Side-chain substitutions in a minibinder against the regulatory protein ArsR

The target was ArsR from Acidithiobacillus ferrivorans, modelled with this sequence: MNNIYGEPGNIPRVAKVIMAVSHPIRYKMICLIGAGDISLMSLTKAVNSSHSNTSQHLILLKNAGLVVIRRIDNRVYCHIADPRILYILSTINNMFAKK

The starting design was a 94-residue minibinder: MLEQLKAVLKEQRALRKEAAELARKHPKDPDVAALVASITIAIKAMKLIIRYVENGGADGNEEAKEEVQDLIQFARQYNKWTRQDIEELKARNQ

Backbone model:
């Protein structure tokens, strides 16, 4: 009896999330942000990409509802909006790690 | 709404074709291969939404229509940044 589609607007929202997390750089970013609040500068160094490219990926994650972006003075910080995404990614990781 | 979704899908197919060409030139570059896979998943998600709208999934539901419009805007931004990803990968391999 479970409605796997949920509310009528869930299908477009889920599609958005799928597009957002299915990129290796964005996946790595979610994992890094999930370890704790992190600056865009630190994130850029960790994913070994340009500041511009990393910022664009961060915006896609924000617009998918996965991260929250904050500006403090002239620095940008982010954290996970809903920690349930971390459980989902961890579950997927565990499924493939056992092979 | 449906026409906008189809236009986004057409652009995503063009992006994948271009990324796949780059992948053939650099078959051992994992970032290029990952980009092709990412665009492929986006295309499948877009096809699902097109089918959802064609089957009346948002009919009579204002919130669902708003979510489809939000998805269209998101997918346009996704395509814009995917274009830039391709350009950066091309420049890296020069």
């Amino acid at each position: 009896m479970n409605n796997i589609y949920g509310e009528p607007g869930n299908i477009p929202r889920v599609a958005k999330v799928i597009m957002a997390v299915s990129h290796p750089i964005r996946y790595k970013m979610i994992c890094l942000i999930g370890a704790g609040d992190i600056s865009l500068m630190s994130l850029t160094k960790a994913v070994n990409s340009s500041h511009s490219n990393t910022s664009q990926h961060l915006i896609l994650l924000k617009n998918a509802g996965l991260v929250v972006i904050r500006r403090i003075d002239n620095r940008v910080y982010c954290h996970i909006a809903d920690p349930r995404i971390l459980y989902i990614l961890s579950t997927i990781n565990n499924m493939f790690a056992k092979k | 709404m449906l026409e906008q979704l189809k236009a986004v899908l057409k652009e995503q197919r063009a992006l994948r074709k271009e990324a796949a060409e780059l992948a053939r030139k650099h078959p051992k570059d994992p970032d290029v291969a990952a980009l092709v896979a990412s665009i492929t998943i986006a295309i499948k998600a877009m096809k699902l939404i097109i089918r959802y709208v064609e089957n009346g999934g948002a009919d009579g539901n204002e919130e669902a229509k708003e979510e489809v419009q939000d998805l269209i805007q998101f997918a346009r931004q996704y395509n814009k940044w995917t274009r830039q990803d391709i350009e950066e990968l091309k420049a890296r391999n020069q």

The site was mostly helical, comprising a stretch of the target from Pro8 to Arg26 and a second from Asn48 to Ala64. The binder met it with its second and third helices. All structures and binding effects described here are model predictions, not experimental findings. Each candidate was made from the best design so far, the incumbent, and compared with it.

1. Q84T left predicted affinity about the same. Gln84, on the binder's third helix, had hydrogen-bonded to target Gln56, which the shorter threonine only grazed. That bond apparently contributed little, and the starting design remained the incumbent.

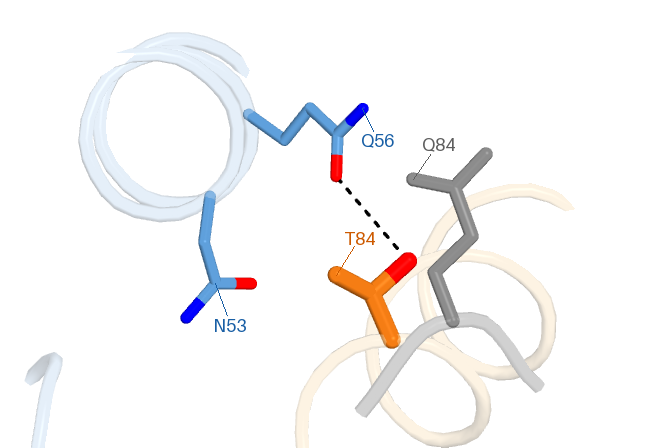
Q84T beside target Asn53 and Gln56, with the old side chain in gray, the new one in orange and target residues in blue. Here and below, any dashes link polar atoms that lie close in one sampled model; the discussion ignores those that don't recur across predictions.

2. With F74R, predicted affinity was far lower. Phe74, on the third helix, had packed against target Lys16, Met19, Ala20, Leu60, Asn63 and Ala64, spanning both stretches of the site. The arginine variant could not be placed on the target with confidence. A flexible, charged side chain was probably a poor replacement for an aromatic ring in this largely nonpolar patch, and Phe74 stayed.

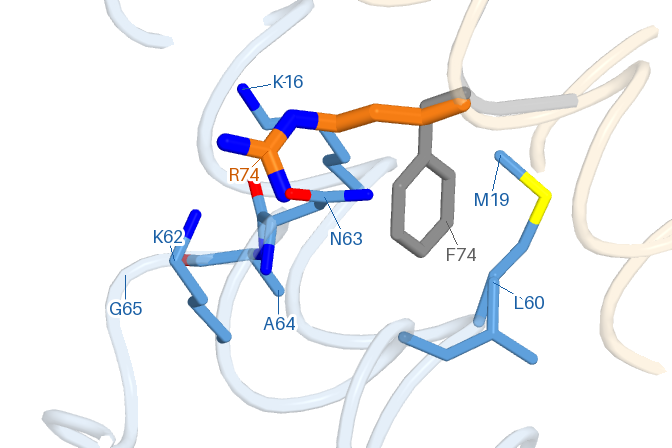
F74R laid onto the incumbent's pose, among target residues including Lys16, Met19, Leu60, Asn63 and Ala64.

3. Y78D gave a far better predicted binder. Tyr78, a helical turn beyond Phe74, had rested on target Met19, whereas the aspartate formed a salt bridge with target Arg26. Binder Asp85 gained hydrogen bonds to target Asn53 and His57, and binder Leu35 packed on target His23, while some contacts with target Pro8, Gly9 and Pro12 were lost. Removing the large ring may have let the helix settle differently, so the gain could not be assigned to the salt bridge alone. This candidate became the incumbent.

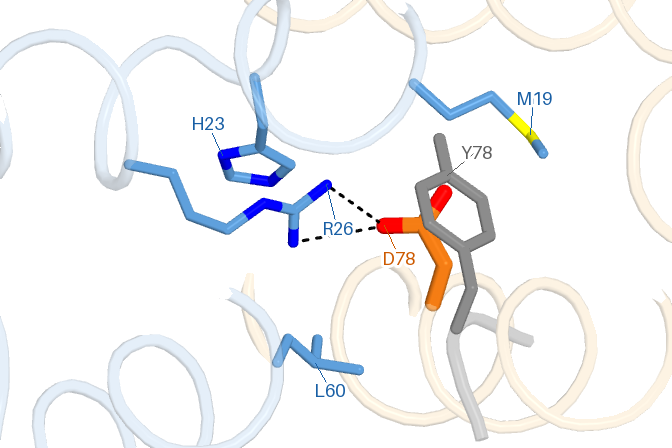
Y78D with target Met19, His23, Arg26 and Leu60.

4. Predicted affinity decreased sharply with D78F. The phenylalanine packed on target Met19 and Arg26 in place of the salt bridge. Binder Asp85 lost its bonds to target Asn53 and His57, and binder Leu35 left target His23. Restoring a ring thus undid the neighboring gains, suggesting that bulk here interfered with the wider fit. Asp78 was retained.

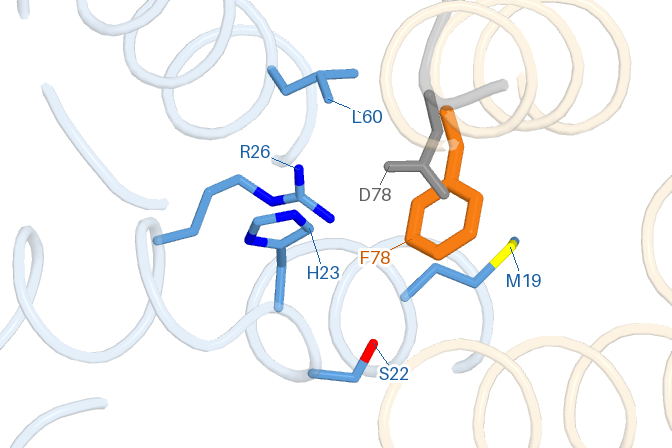
D78F with target Met19, Ser22, His23, Arg26 and Leu60.

5. L48I made no appreciable difference to predicted affinity and was not adopted. Leu48, on the second helix, had only brushed target Ile11, and isoleucine made no consistent contact. Binder Tyr52 also lost its hydrogen bond to the backbone of target Pro8, and binder Ala75 its contact with target Met19, without evident cost.

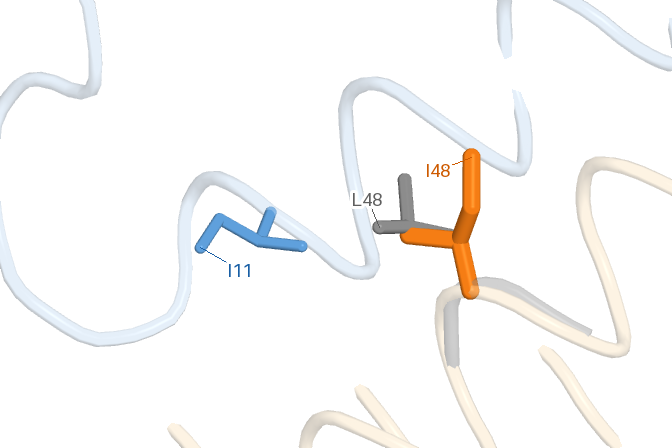
L48I beside target Ile11.

6. The E88W candidate was a poorer predicted binder and was dropped. Glu88, near the end of the third helix, had hydrogen-bonded to target Ser49 and Ser50 and packed on target Asn53. Tryptophan made only glancing contact with target Asn48 and Ser49. Its large, rigid ring seemed unable to settle against this polar edge of the site.

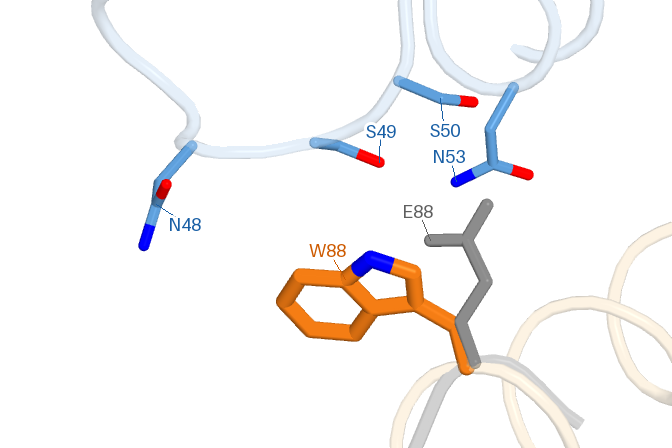
E88W with target Asn48, Ser49, Ser50 and Asn53.

7. For I49H, predicted affinity was much lower. Ile49, on the second helix, had packed against target Ile11, Pro12 and Ala15. Histidine kept Ile11 and Pro12 but lost Ala15, and the salt bridge between binder Glu63 and target Arg13 disappeared. A flat, polar ring probably suited this hydrophobic surface less well than a branched aliphatic group. Ile49 was kept.

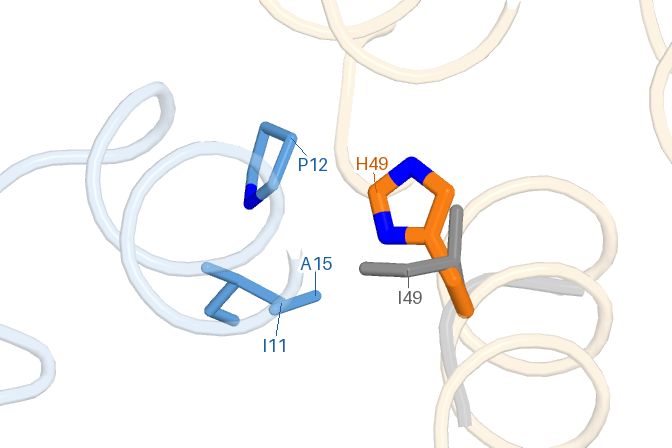
I49H against target Ile11, Pro12 and Ala15.

8. D85S caused a large decrease in predicted affinity. Asp85, on the third helix, had hydrogen-bonded to target His23, Asn53 and His57, while serine reached only His23. Binder Glu88 also lost its bond to target Ser50 and its packing on Asn53, and new nonpolar contacts elsewhere did not compensate. The carboxylate, with its greater reach and paired oxygens, appeared to organize this polar network, and it stayed in place.

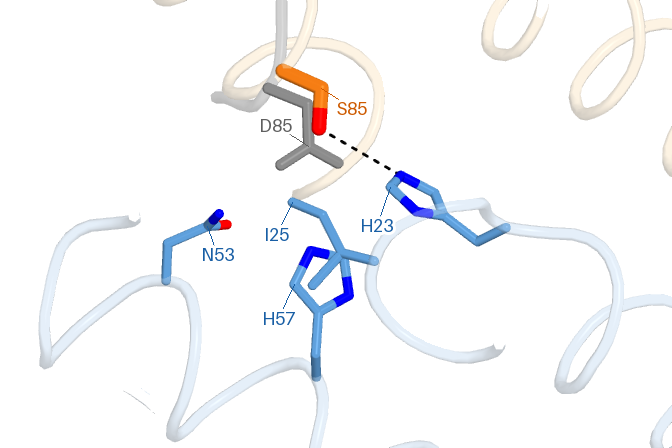
D85S with target His23, Ile25, Asn53 and His57.

9. Predicted affinity was essentially unchanged by Q77K. Gln77, on the third helix, had made slight contact with target Leu60, and lysine packed against it more fully, presumably through its methylene groups. The added contact brought no clear benefit, so the incumbent stood.

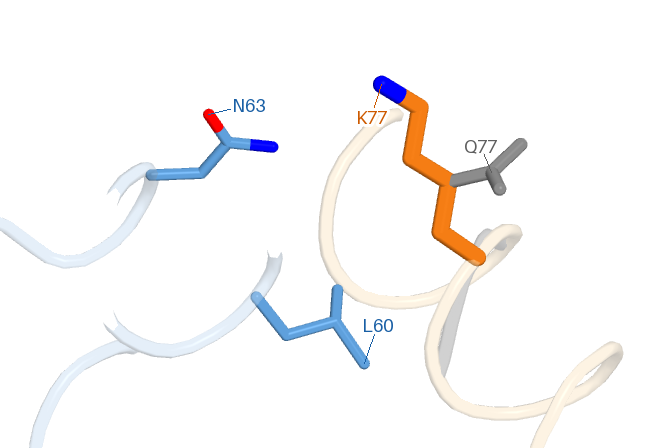
Q77K near target Leu60 and Asn63.

10. D78I produced a much poorer predicted binder and was discarded. Isoleucine exchanged the salt bridge to target Arg26 for packing on target Met19 and Leu60. Binder Phe74 shifted from Met19 toward target Asn63 and Ala64, binder Asp85 lost target Asn53, and binder Leu35 lost target His23. Like the aromatic residues, this bulky side chain seemed to make its own contacts at the expense of others.

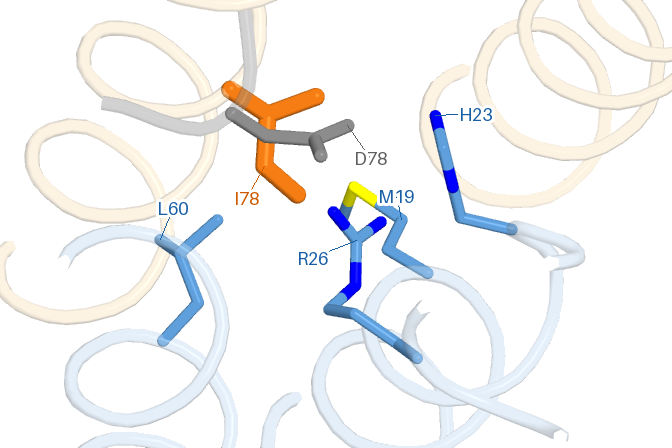
D78I with target Met19, His23, Arg26 and Leu60.

11. V68S had little effect on predicted affinity. Val68, early in the third helix, had packed on target Pro12, which serine scarcely reached, while binder Ala45 gained contact with target Met19. The valine's packing appeared dispensable, but with no improvement the substitution was not kept.

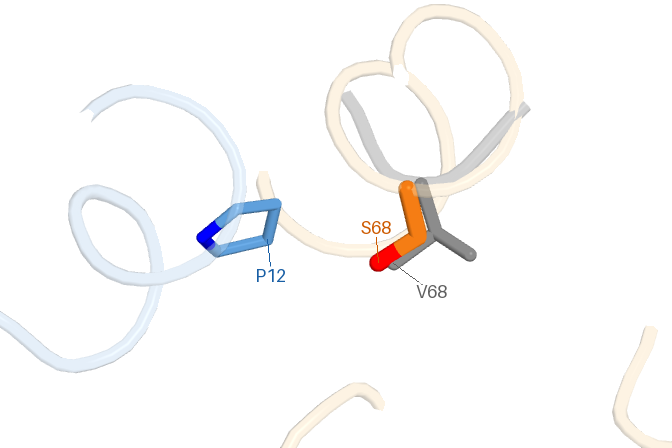
V68S beside target Pro12.

12. With R92Q, predicted affinity again held about level. Arg92, near the binder's C-terminus, had lain just within reach of target Asn48, and glutamine had no lasting contact. The position was probably too peripheral for its charge to matter, and the incumbent was unchanged.

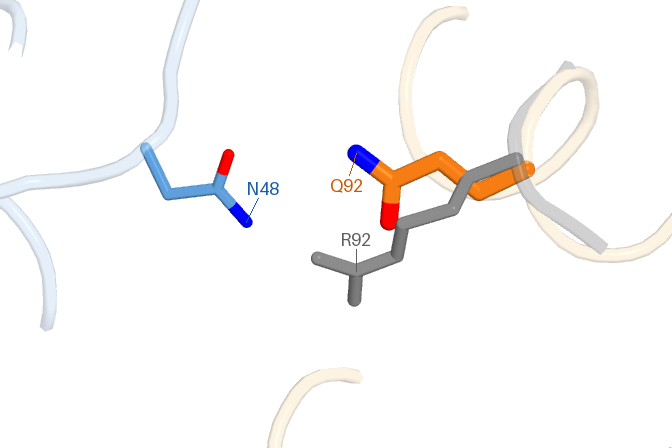
R92Q near target Asn48.

13. Predicted affinity was far lower for A75F. Ala75, next to Phe74 on the third helix, had packed on target Met19. The phenylalanine variant yielded no reliable binding arrangement, so its contacts could not be assessed. Most likely a space that accommodated a methyl group had no room for a ring. Ala75 remained.

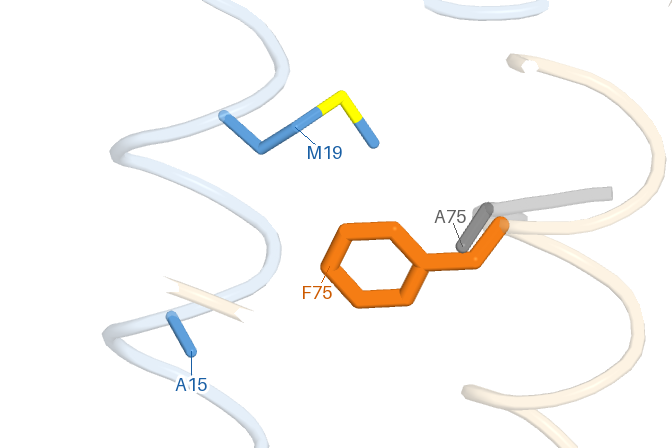
A75F with target Ala15 and Met19.

14. W81V increased predicted affinity. Trp81, on the third helix between Asp78 and Asp85, had packed on target Gln56 and Leu60. Valine kept both and added target His57, suggesting that a compact nonpolar group fitted the target helix more closely. Farther away, binder Ala45, Ala64 and Glu67 gained contact with target Met19, Pro8 and Gly9, respectively, while binder Leu71 and Ala75 lost Met19, and Leu71 also lost target Ala15. The candidate, carrying Y78D+W81V, became the incumbent.

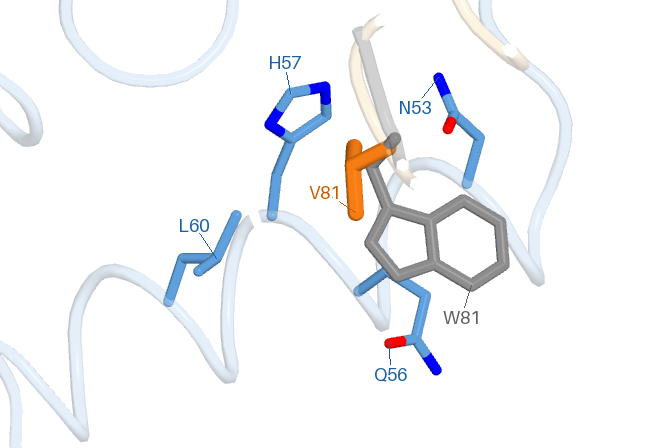
W81V with target Asn53, Gln56, His57 and Leu60.

15. A45K was neither a better nor a poorer predicted binder. Ala45, on the second helix, had touched target Met19, and lysine extended that packing to target Ala15 and Ile18. The cost of restraining a long, charged side chain on a nonpolar surface may have offset the extra contact. Alanine was retained.

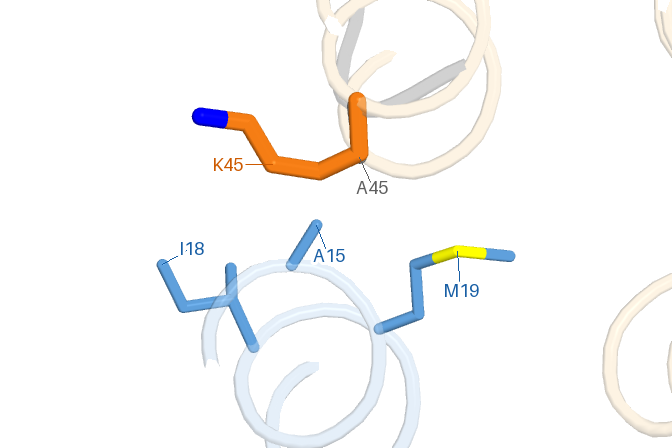
A45K against target Ala15, Ile18 and Met19.

16. E88L left predicted affinity much as it was and was not carried forward. Leucine gave up the glutamate's hydrogen bonds to target Ser49 and Ser50 but still packed on target Asn53, and binder Gln84 gained a bond to target Gln56. The serine bonds were therefore not essential in this background. Tryptophan's earlier penalty may have reflected its bulk or its loss of Asn53.

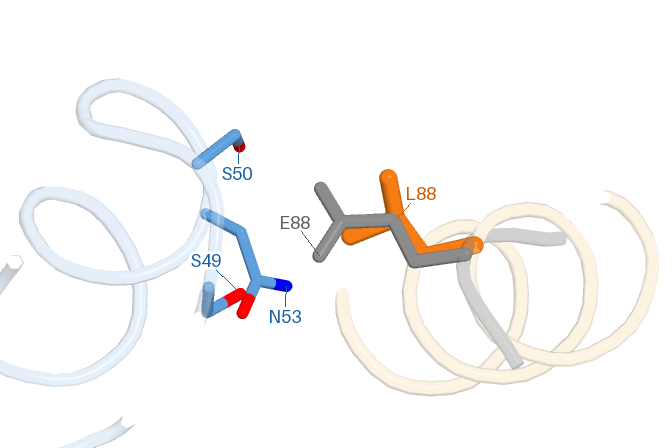
E88L with target Ser49, Ser50 and Asn53.

17. Predicted affinity stayed about the same with D78A. Alanine lost the salt bridge to target Arg26 but kept the contact that Asp78 now made with target Leu60, and binder Leu71 regained target Met19. Since tyrosine, phenylalanine and isoleucine had all fared far worse than aspartate, small size seemed more important here than charge, although alanine alone was tested alongside Val81. The incumbent kept Asp78.

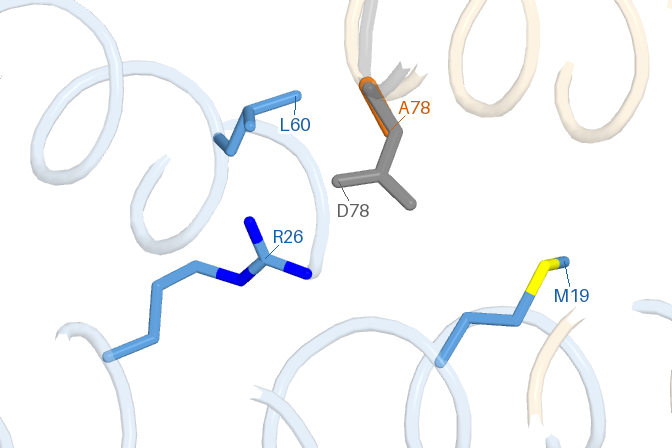
D78A with target Met19, Arg26 and Leu60.

18. E67D brought no clear change in predicted affinity and was not adopted. Glu67, early in the third helix, had packed on target Gly9, Pro12 and Arg13 and formed a salt bridge with Arg13. The shorter aspartate lost Gly9 but preserved the rest, so either acid appeared adequate.

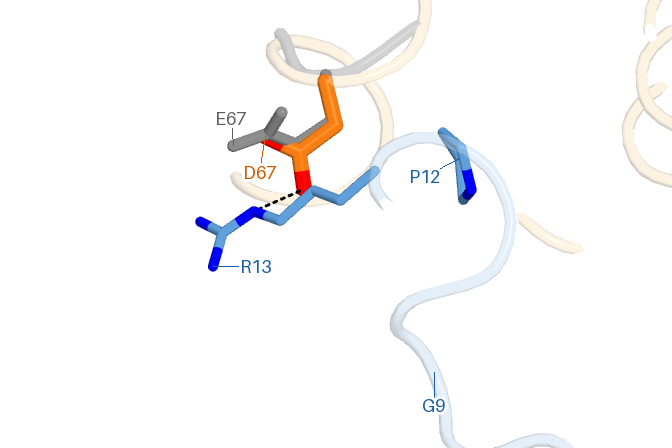
E67D with target Gly9, Pro12 and Arg13.

The best design overall was Y78D+W81V, a far better predicted binder than the starting design, with a confidently modelled interface. Its sequence was: MLEQLKAVLKEQRALRKEAAELARKHPKDPDVAALVASITIAIKAMKLIIRYVENGGADGNEEAKEEVQDLIQFARQDNKVTRQDIEELKARNQ

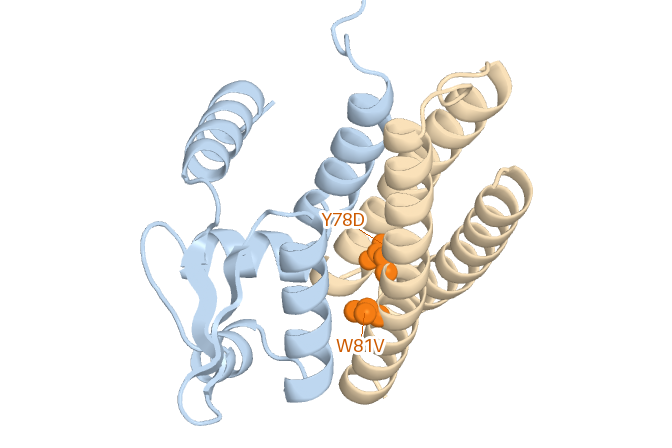
The final complex, with the target in pale blue, the binder in pale orange and the side chains changed by Y78D+W81V as orange spheres.

The predictions favored a binder with hydrophobic anchors, a polar network and little bulk between them. The anchors were an aliphatic residue at binder position 49, against target Ile11, Pro12 and Ala15, and an aromatic one at 74, across target Lys16, Met19, Ala20 and Leu60. The network centered on a carboxylate at binder position 85, bonded to target His23, Asn53 and His57. Between positions 74 and 85, the models preferred small side chains: alanine at 75, aspartate or alanine at 78, and valine at 81.

Binder positions 45, 48, 67, 68, 77, 84 and 92 tolerated the substitutions tried, and 88 accepted leucine, but none of these offered a gain. The features predicted to weaken binding, and so to be avoided, were histidine or arginine in place of the anchors at 49 and 74, respectively, shortening Asp85 to serine, and bulky side chains at 75, 78, 81 or 88.